Researcher: The target is Transfer Agent, from Hyphomicrobiales, and the starting binder is a nanobody. Residues are numbered straight along each chain as shown, not by an antibody scheme.

Target sequence: MANKYRGEIDAKFDGRTYTLCLTLGALAELESAFEVDNLLDLTERFRQGSFRADDMIRILGAGLRGGGHCLSNDDVAEIRADGGITGIATCVSELLNATFASDEVIIPPQNAPESAPINQ

Starting design: QVQLQESGGGLVQAGGSLRLSCAASAATSSFVKWGWYRQAPGKERAAAAAARRSGSTNAADSVKGRFTISRDNAKNTVYLQMNSLKPEDTAVYYCAALVNSNSLRVYWGQGTQVTVSS

Folding the sequences together gives this model.
Amino acid sequence: MANKYRGEIDAKFDGRTYTLCLTLGALAELESAFEVDNLLDLTERFRQGSFRADDMIRILGAGLRGGGHCLSNDDVAEIRADGGITGIATCVSELLNATFASDEVIIPPQNAPESAPINQ
Amino acid sequence: QVQLQESGGGLVQAGGSLRLSCAASAATSSFVKWGWYRQAPGKERAAAAAARRSGSTNAADSVKGRFTISRDNAKNTVYLQMNSLKPEDTAVYYCAALVNSNSLRVYWGQGTQVTVSS
């Protein structure tokens, strides 16, 4: 069973349950594939409804490989999810939220002021 | 921008131990996720162990119980303790971190060679 505190989710494809996780390797893969320097830009694209089916396949593929499954993006493109394209979009949303929606993903200033107490 | 530098690799006999260090040029308290990847000759880089800021850790099945990941924020260093080493553990080991600074990005170290002789 997926451990949500590790950023894992479970998803059901073709009647089988898979664990997905955007590991550091998976995240680096997405940085390259989407040509982004800030991974928060991916979450913003999704919130705006800007993802196409191919974008979702890339995210699912990275998550499946991060979860330990040896599936290529071509393999992922042939997966049948419950609920069709809406089911795939739901899975991508859950994966991104498990990865990025924690309070731990807050962007602090580049450097703390040397002369000022942080909490004062 | 953020630089990660591994050290502590080398040659060790099977059954031995090594401790890898990864010194960071940014505060390790800003790491959201961090971990160690390894790449054997002719293979893709694969995860060995990882940790999140929440305290959760995981490790590849092949190294569970043998490898322990840790962080020392006072020294801006993360560690990989490798025990009961096997020839199959021979690889270049890379430190990696998801760092939340100007932007949220993954950074990689240059790698350190670990060779386990039979």

Structures and binding effects alike are computed here; none of them has been measured. The first variant is Ala97Leu/Asn100Tyr/Arg105Tyr, all in CDR3. What do those residues touch, and what do the swaps do?

Modeller: In the starting design, Ala97 only grazes the target's Leu24 and Asn100 only brushes its Glu104, while Arg105 lies against its Asp37. The variant is strongly disfavored by the calculation, so the working design stays as it was. The model can't place the variant reliably, which leaves no new contacts to read. Losing a positive charge beside Asp37 may contribute, but three swaps came together and none can be singled out.

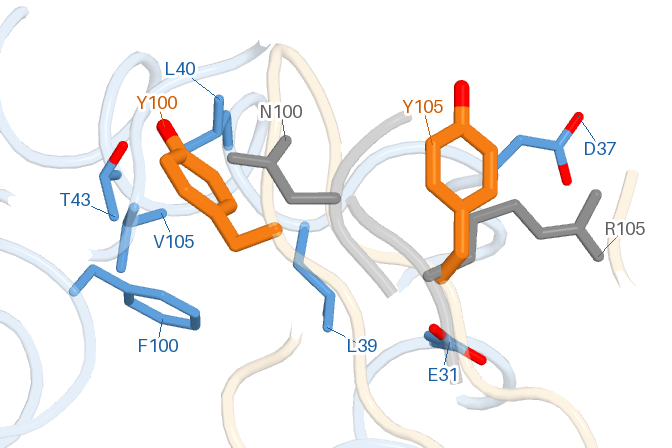
Asn100Tyr and Arg105Tyr laid onto the earlier pose, near the target's Asp37, Leu39, Leu40 and Phe100. Only one of the repeated predictions is pictured each time, with dashes for its possible hydrogen bonds; a bond that most other predictions lack is treated as absent in the text.

Researcher: Take position 105 alone, then: Arg105Trp.

Modeller: The old residue is the same arginine, resting on the target's Asp37. This single swap is expected to hurt badly, and Arg105 is kept. Again no dependable pose comes out. Tryptophan is large and aromatic but carries no charge, so the likely reason is that it can't replace arginine's attraction to an aspartate.

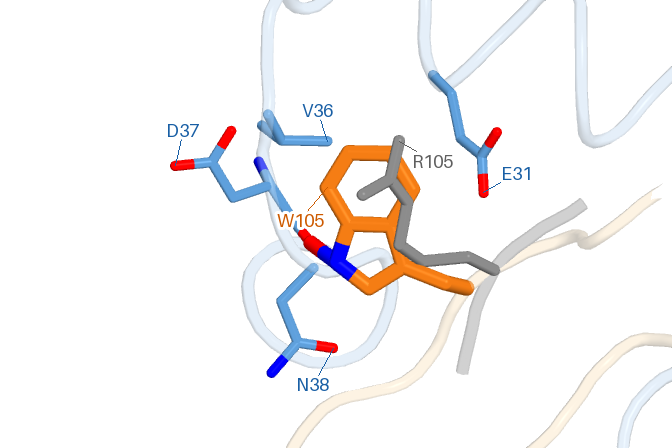
Arg105Trp, with the target's Glu31, Val36, Asp37 and Asn38.

Researcher: Next is Ser56Glu/Ala96Val, one swap in CDR2 and one in CDR3.

Modeller: Ser56 packs against the target's Tyr5 and its side chain hydrogen-bonds to that residue's backbone. Ala96 packs on the target's Leu24. Together the swaps give a predicted gain, and both are carried forward. Glu56 still lies on Tyr5 but without the hydrogen bond, and Val96 stays on Leu24. Elsewhere, the binder's Val106 picks up the target's Ala28, while Tyr37 loses a hydrogen bond to the backbone of Leu24. Valine offers more nonpolar surface to a leucine than alanine does, a plausible source of the gain, though the pair was not separated.

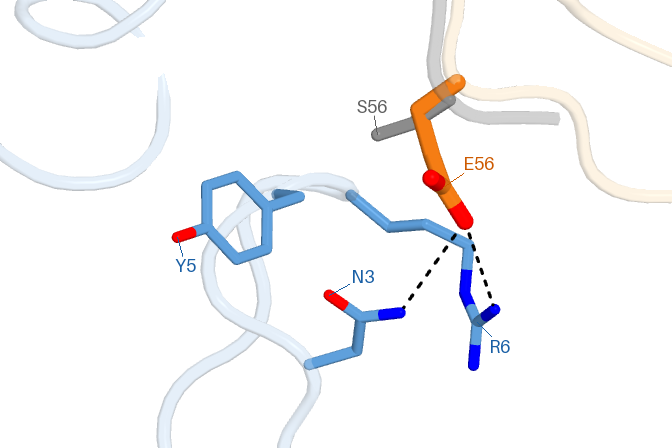
Ser56Glu, with the target's Asn3, Tyr5 and Arg6.

Researcher: What about Gly35Ile/Arg52Trp/Glu56Asn?

Modeller: Gly35, in CDR1, just reaches the target's Leu24. Arg52, in CDR2, packs on the target's Arg6 and hydrogen-bonds to the backbone of Tyr5 and Arg6. Glu56 packs on Tyr5. The combination is predicted to destabilize the complex severely, and none of it is kept. The interface is no longer modelled with confidence. Tryptophan can't match arginine's hydrogen bonding, which may matter here, but the blame can't be divided among three swaps.

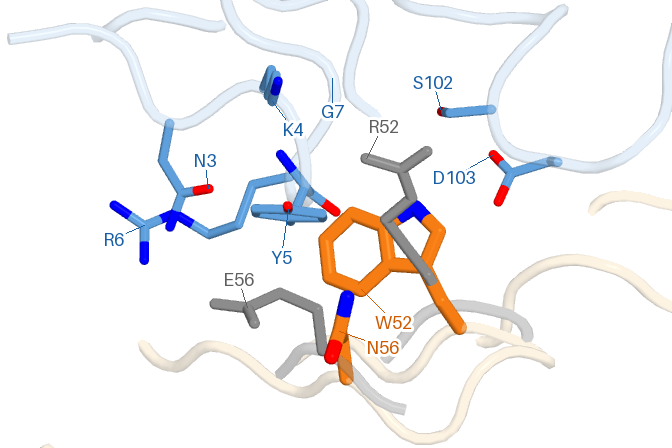
Arg52Trp and Glu56Asn laid onto the earlier pose, with the target's Asn3, Tyr5, Arg6 and Asp103 among the residues drawn.

Researcher: Now a single swap in CDR1, Lys33Met.

Modeller: Lys33 packs on the target's Leu24, and its side chain hydrogen-bonds to the backbone of Leu22. Even with that bond given up, the modelled interaction gets stronger, and Met33 joins the working design. It packs on both Leu24 and Leu27. An uncharged, nonpolar side chain probably suits these leucines better than a charged one.

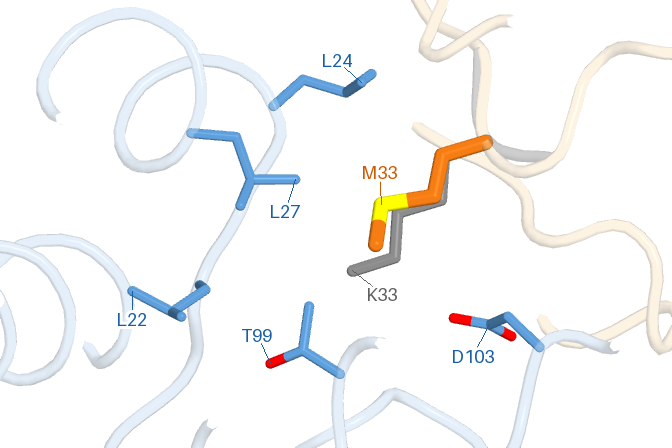
Lys33Met, with the target's Leu22, Leu24, Leu27, Thr99 and Asp103.

Researcher: Val96Trp puts a much bigger nonpolar residue in CDR3.

Modeller: Val96 packs on the target's Leu24. Replacing it brings a large predicted loss, so valine stays. No trustworthy pose survives to show where the tryptophan would go. Since alanine and valine are both accommodated here, sheer size is the likeliest problem.

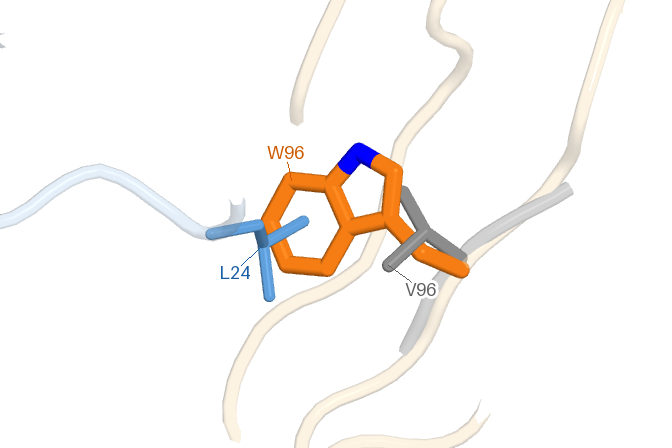
Val96Trp laid onto the earlier pose, with the target's Leu24.

Researcher: And Trp34Tyr, in CDR1?

Modeller: Trp34 makes only slight contact with the target's Leu24. The calculation sees essentially no difference, and the working design keeps its tryptophan. Tyr34 touches Leu24 just as lightly. With so little contact at stake, either aromatic residue seems to serve.

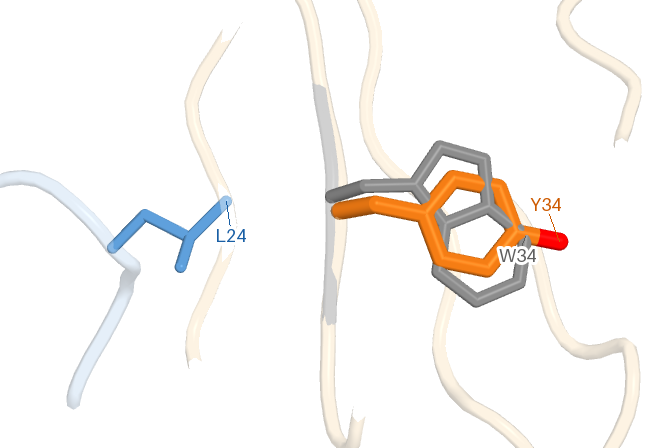
Trp34Tyr, with the target's Leu24.

Researcher: Asn58Thr, in CDR2.

Modeller: Asn58 packs against the target's Arg6. The swap is predicted to be neutral and is not adopted. Thr58 rests on Arg6 as well, so two small, uncharged polar residues appear interchangeable.

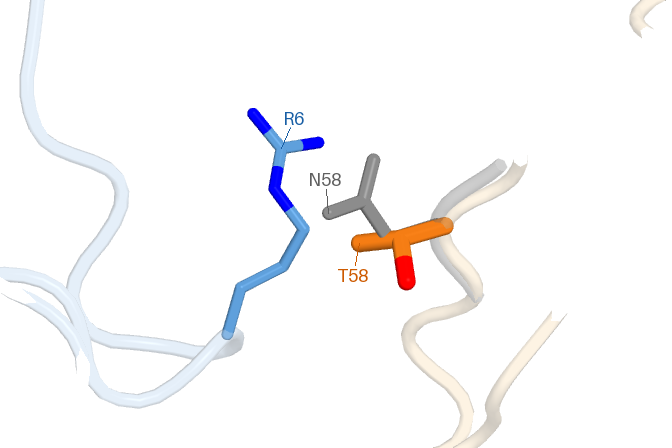
Asn58Thr, with the target's Arg6.

Researcher: Ser54Arg/Ala97Leu pairs a CDR2 swap with one in CDR3.

Modeller: Ser54 barely meets the target's Tyr5, and Ala97 barely meets its Leu24. The pair is strongly disfavored by the calculation, and the working design is unchanged. Its binding pose is too uncertain to yield contacts. Both swaps add considerable bulk, which may be the trouble, but the variant doesn't show which one matters.

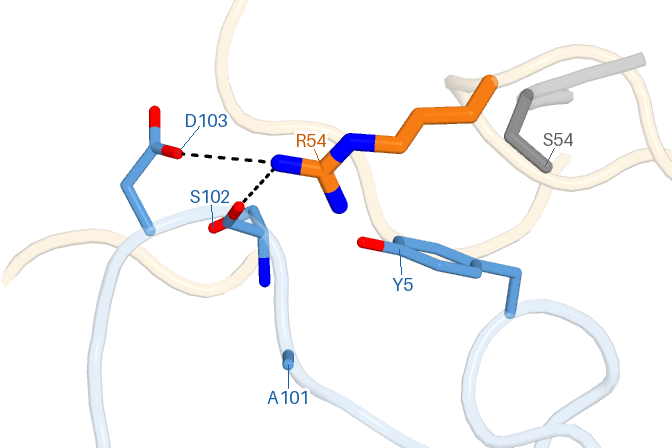
Ser54Arg, with the target's Tyr5, Ala101, Ser102 and Asp103.

Researcher: Ser103Thr, in CDR3, is a small change.

Modeller: Ser103 packs on the target's Asn38, and its side chain hydrogen-bonds to the backbone of Asp37. The prediction barely moves, and serine is retained. Thr103 still packs on Asn38 but no longer shows the bond to Asp37. That bond therefore seems to carry little weight in the model.

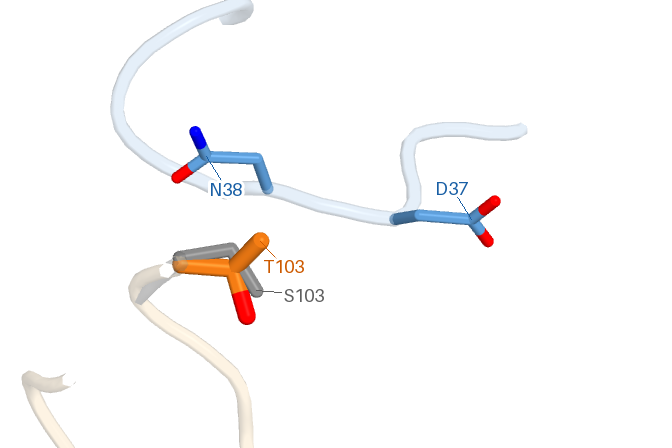
Ser103Thr, with the target's Asp37 and Asn38.

Researcher: How does Gly35Asp/Arg52Tyr fare?

Modeller: Gly35 touches the target's Leu24 only lightly. In the current working design, Arg52 packs on the target's Arg6 and forms a salt bridge with its Asp103. The double swap is expected to hurt a great deal, and both original residues remain. The model finds no reliable arrangement. Tyrosine can't form that salt bridge, and aspartate puts a charge near a leucine; either could contribute, and the result doesn't separate them.

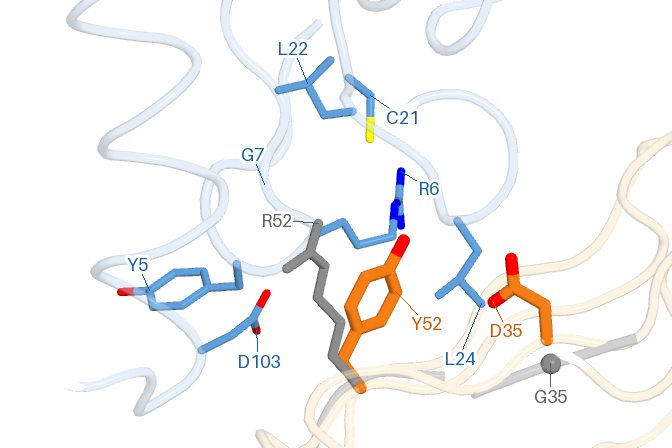
Arg52Tyr and Gly35Asp laid onto the earlier pose, with the target's Tyr5, Arg6, Leu24 and Asp103 among the residues drawn.

Researcher: Trp34Tyr/Asn58Thr/Ser101Arg comes next.

Modeller: Trp34 grazes the target's Leu24, Asn58 packs on its Arg6, and Ser101, in CDR3, has no lasting contact with the target. The variant comes out level with the working design, which is left alone. Tyr34 and Thr58 repeat the old contacts, and Arg101 finds no steady partner. A residue that touches nothing before or after the swap would be expected to change little.

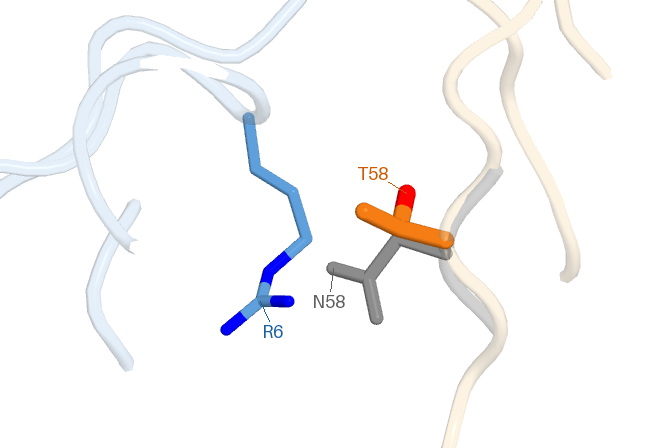
Asn58Thr, with the target's Arg6.

Researcher: Arg53Gly/Leu98Thr: one in CDR2, one in CDR3.

Modeller: Arg53 has no steady target contact. Leu98 lightly touches the target's Leu24, Leu27 and Leu39. The modelled interaction gets much weaker, and neither swap is taken up. The pose can't be trusted, so the new contacts stay unknown. Threonine is smaller and more polar than leucine, a poorer match for three leucines, though Arg53Gly may also play a part.

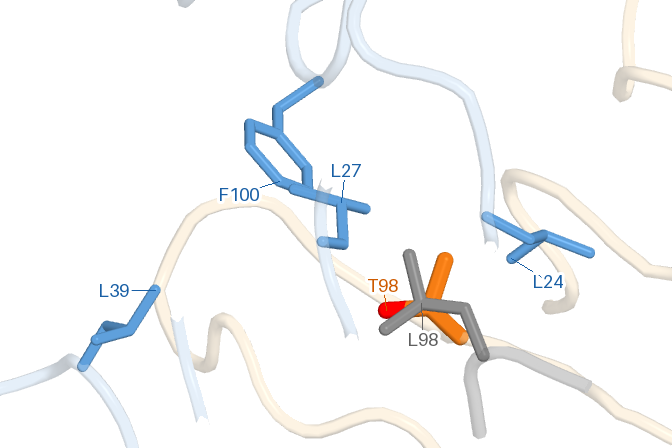
Leu98Thr, with the target's Leu24, Leu27, Leu39 and Phe100.

Researcher: And Leu98Phe/Val106Arg, both in CDR3?

Modeller: Leu98 has those same light leucine contacts. Val106 packs on the target's Leu27, Ala28 and Glu31, and its backbone hydrogen-bonds to Glu31. A large predicted loss follows, and the working design stands. No confident placement is available. Putting a charged arginine where valine meets Leu27 and Ala28 is a likely cost, but Leu98Phe is not cleared.

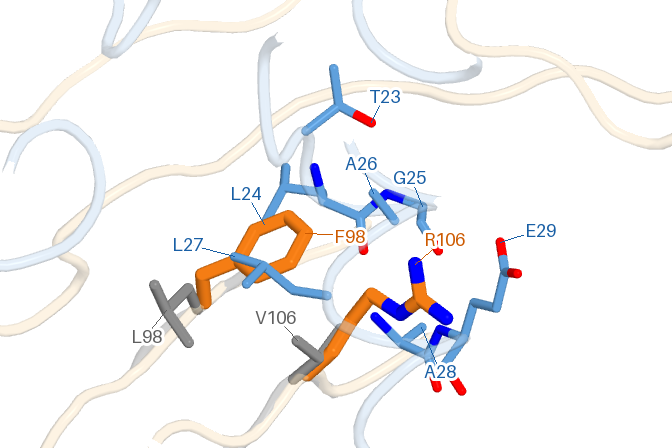
Val106Arg and Leu98Phe laid onto the earlier pose, with the target's Leu24, Leu27 and Ala28 among the residues drawn.

Researcher: Then Arg53Lys/Asn100Asp/Leu104Asn.

Modeller: Arg53 and Asn100 have no steady target contacts. Leu104, in CDR3, packs on the target's Leu39, Leu40 and Phe100, while its backbone hydrogen-bonds with Asn38 and Leu39. The variant is predicted to destabilize the complex strongly, and all three swaps are dropped. Its pose is unresolved. Polar asparagine is a poor match for that nonpolar cluster, so Leu104Asn is the leading suspect, not a proven cause.

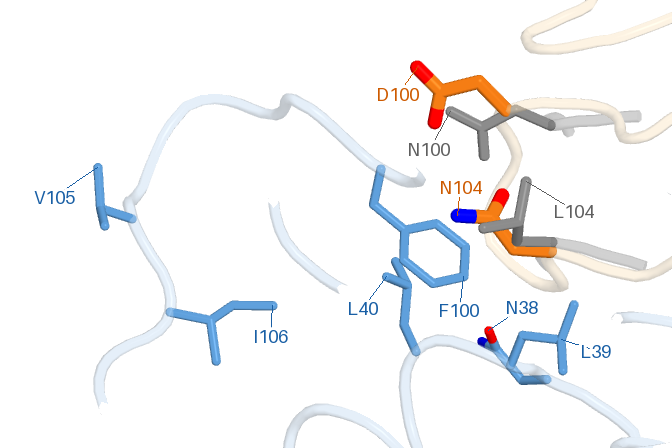
Leu104Asn and Asn100Asp, with the target's Asn38, Leu39, Leu40, Phe100, Val105 and Ile106.

Researcher: Trp34Tyr/Arg53Ser/Ser54Asn covers CDR1 and CDR2.

Modeller: Trp34 grazes the target's Leu24, Arg53 has no steady contact, and Ser54 barely reaches its Tyr5. The trio is favored by the calculation, a plain gain, and all three swaps are carried forward. Tyr34 and Ser53 behave like their predecessors, but the side chain of Asn54 now hydrogen-bonds to the backbone of Tyr5. That new bond may explain the gain. Trp34Tyr alone was neutral, yet Arg53Ser was never tested separately.

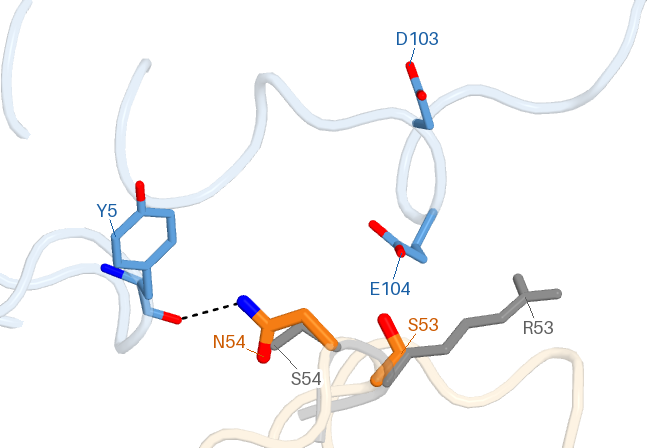
Ser54Asn and Arg53Ser, with the target's Tyr5, Asp103 and Glu104.

Researcher: Which design is the overall best, and what does this target want from a binder?

Modeller: The best is the working design after that variant, carrying Lys33Met, Trp34Tyr, Arg53Ser, Ser54Asn, Ser56Glu and Ala96Val. It is predicted to bind far better than the start, with a confidently modelled interface.

Final design: QVQLQESGGGLVQAGGSLRLSCAASAATSSFVMYGWYRQAPGKERAAAAAARSNGETNAADSVKGRFTISRDNAKNTVYLQMNSLKPEDTAVYYCVALVNSNSLRVYWGQGTQVTVSS

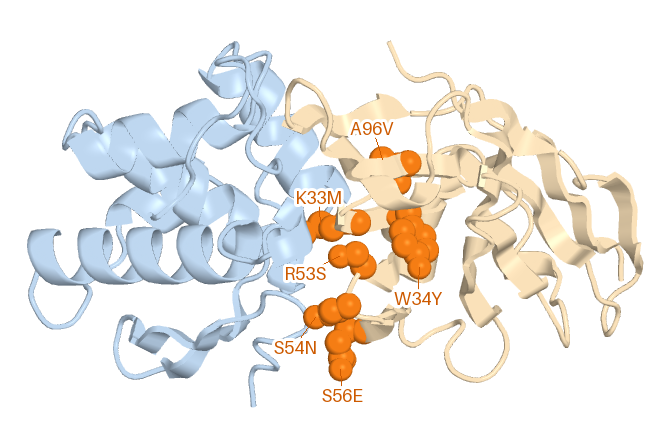
The whole final complex, target pale blue and binder pale orange, with the side chains that differ from the start as orange spheres.

The predictions favor nonpolar side chains of the right size against the target's leucine-rich surface. Met33 beats lysine over Leu24 and Leu27. Val96 suits Leu24, where tryptophan fails. Leu104, against Leu39, Leu40 and Phe100, and Val106, against Leu27 and Ala28, are best left nonpolar, though their polar or charged replacements were tried only in company. Leu98 also looks worth keeping, with the same caveat.

Position 105 wants a positive charge beside Asp37: tryptophan alone fails there, and tyrosine fails in a group. Arg52 is also worth keeping. In the final model it packs on Arg6 and hydrogen-bonds to the backbone of Thr99, and both variants that replaced it did badly, each alongside a change at Gly35.

Around Tyr5, polar CDR2 side chains look useful. Asn54 hydrogen-bonds to its backbone, and Glu56 packs on it while hydrogen-bonding to Asn3, but both arrived with other swaps. Positions 34, 58 and 103 tolerate the close substitutions tried. What to avoid is bulk at 96, loss of charge at 105 and, more tentatively, bulk at 54 or 97 and any side chain at Gly35.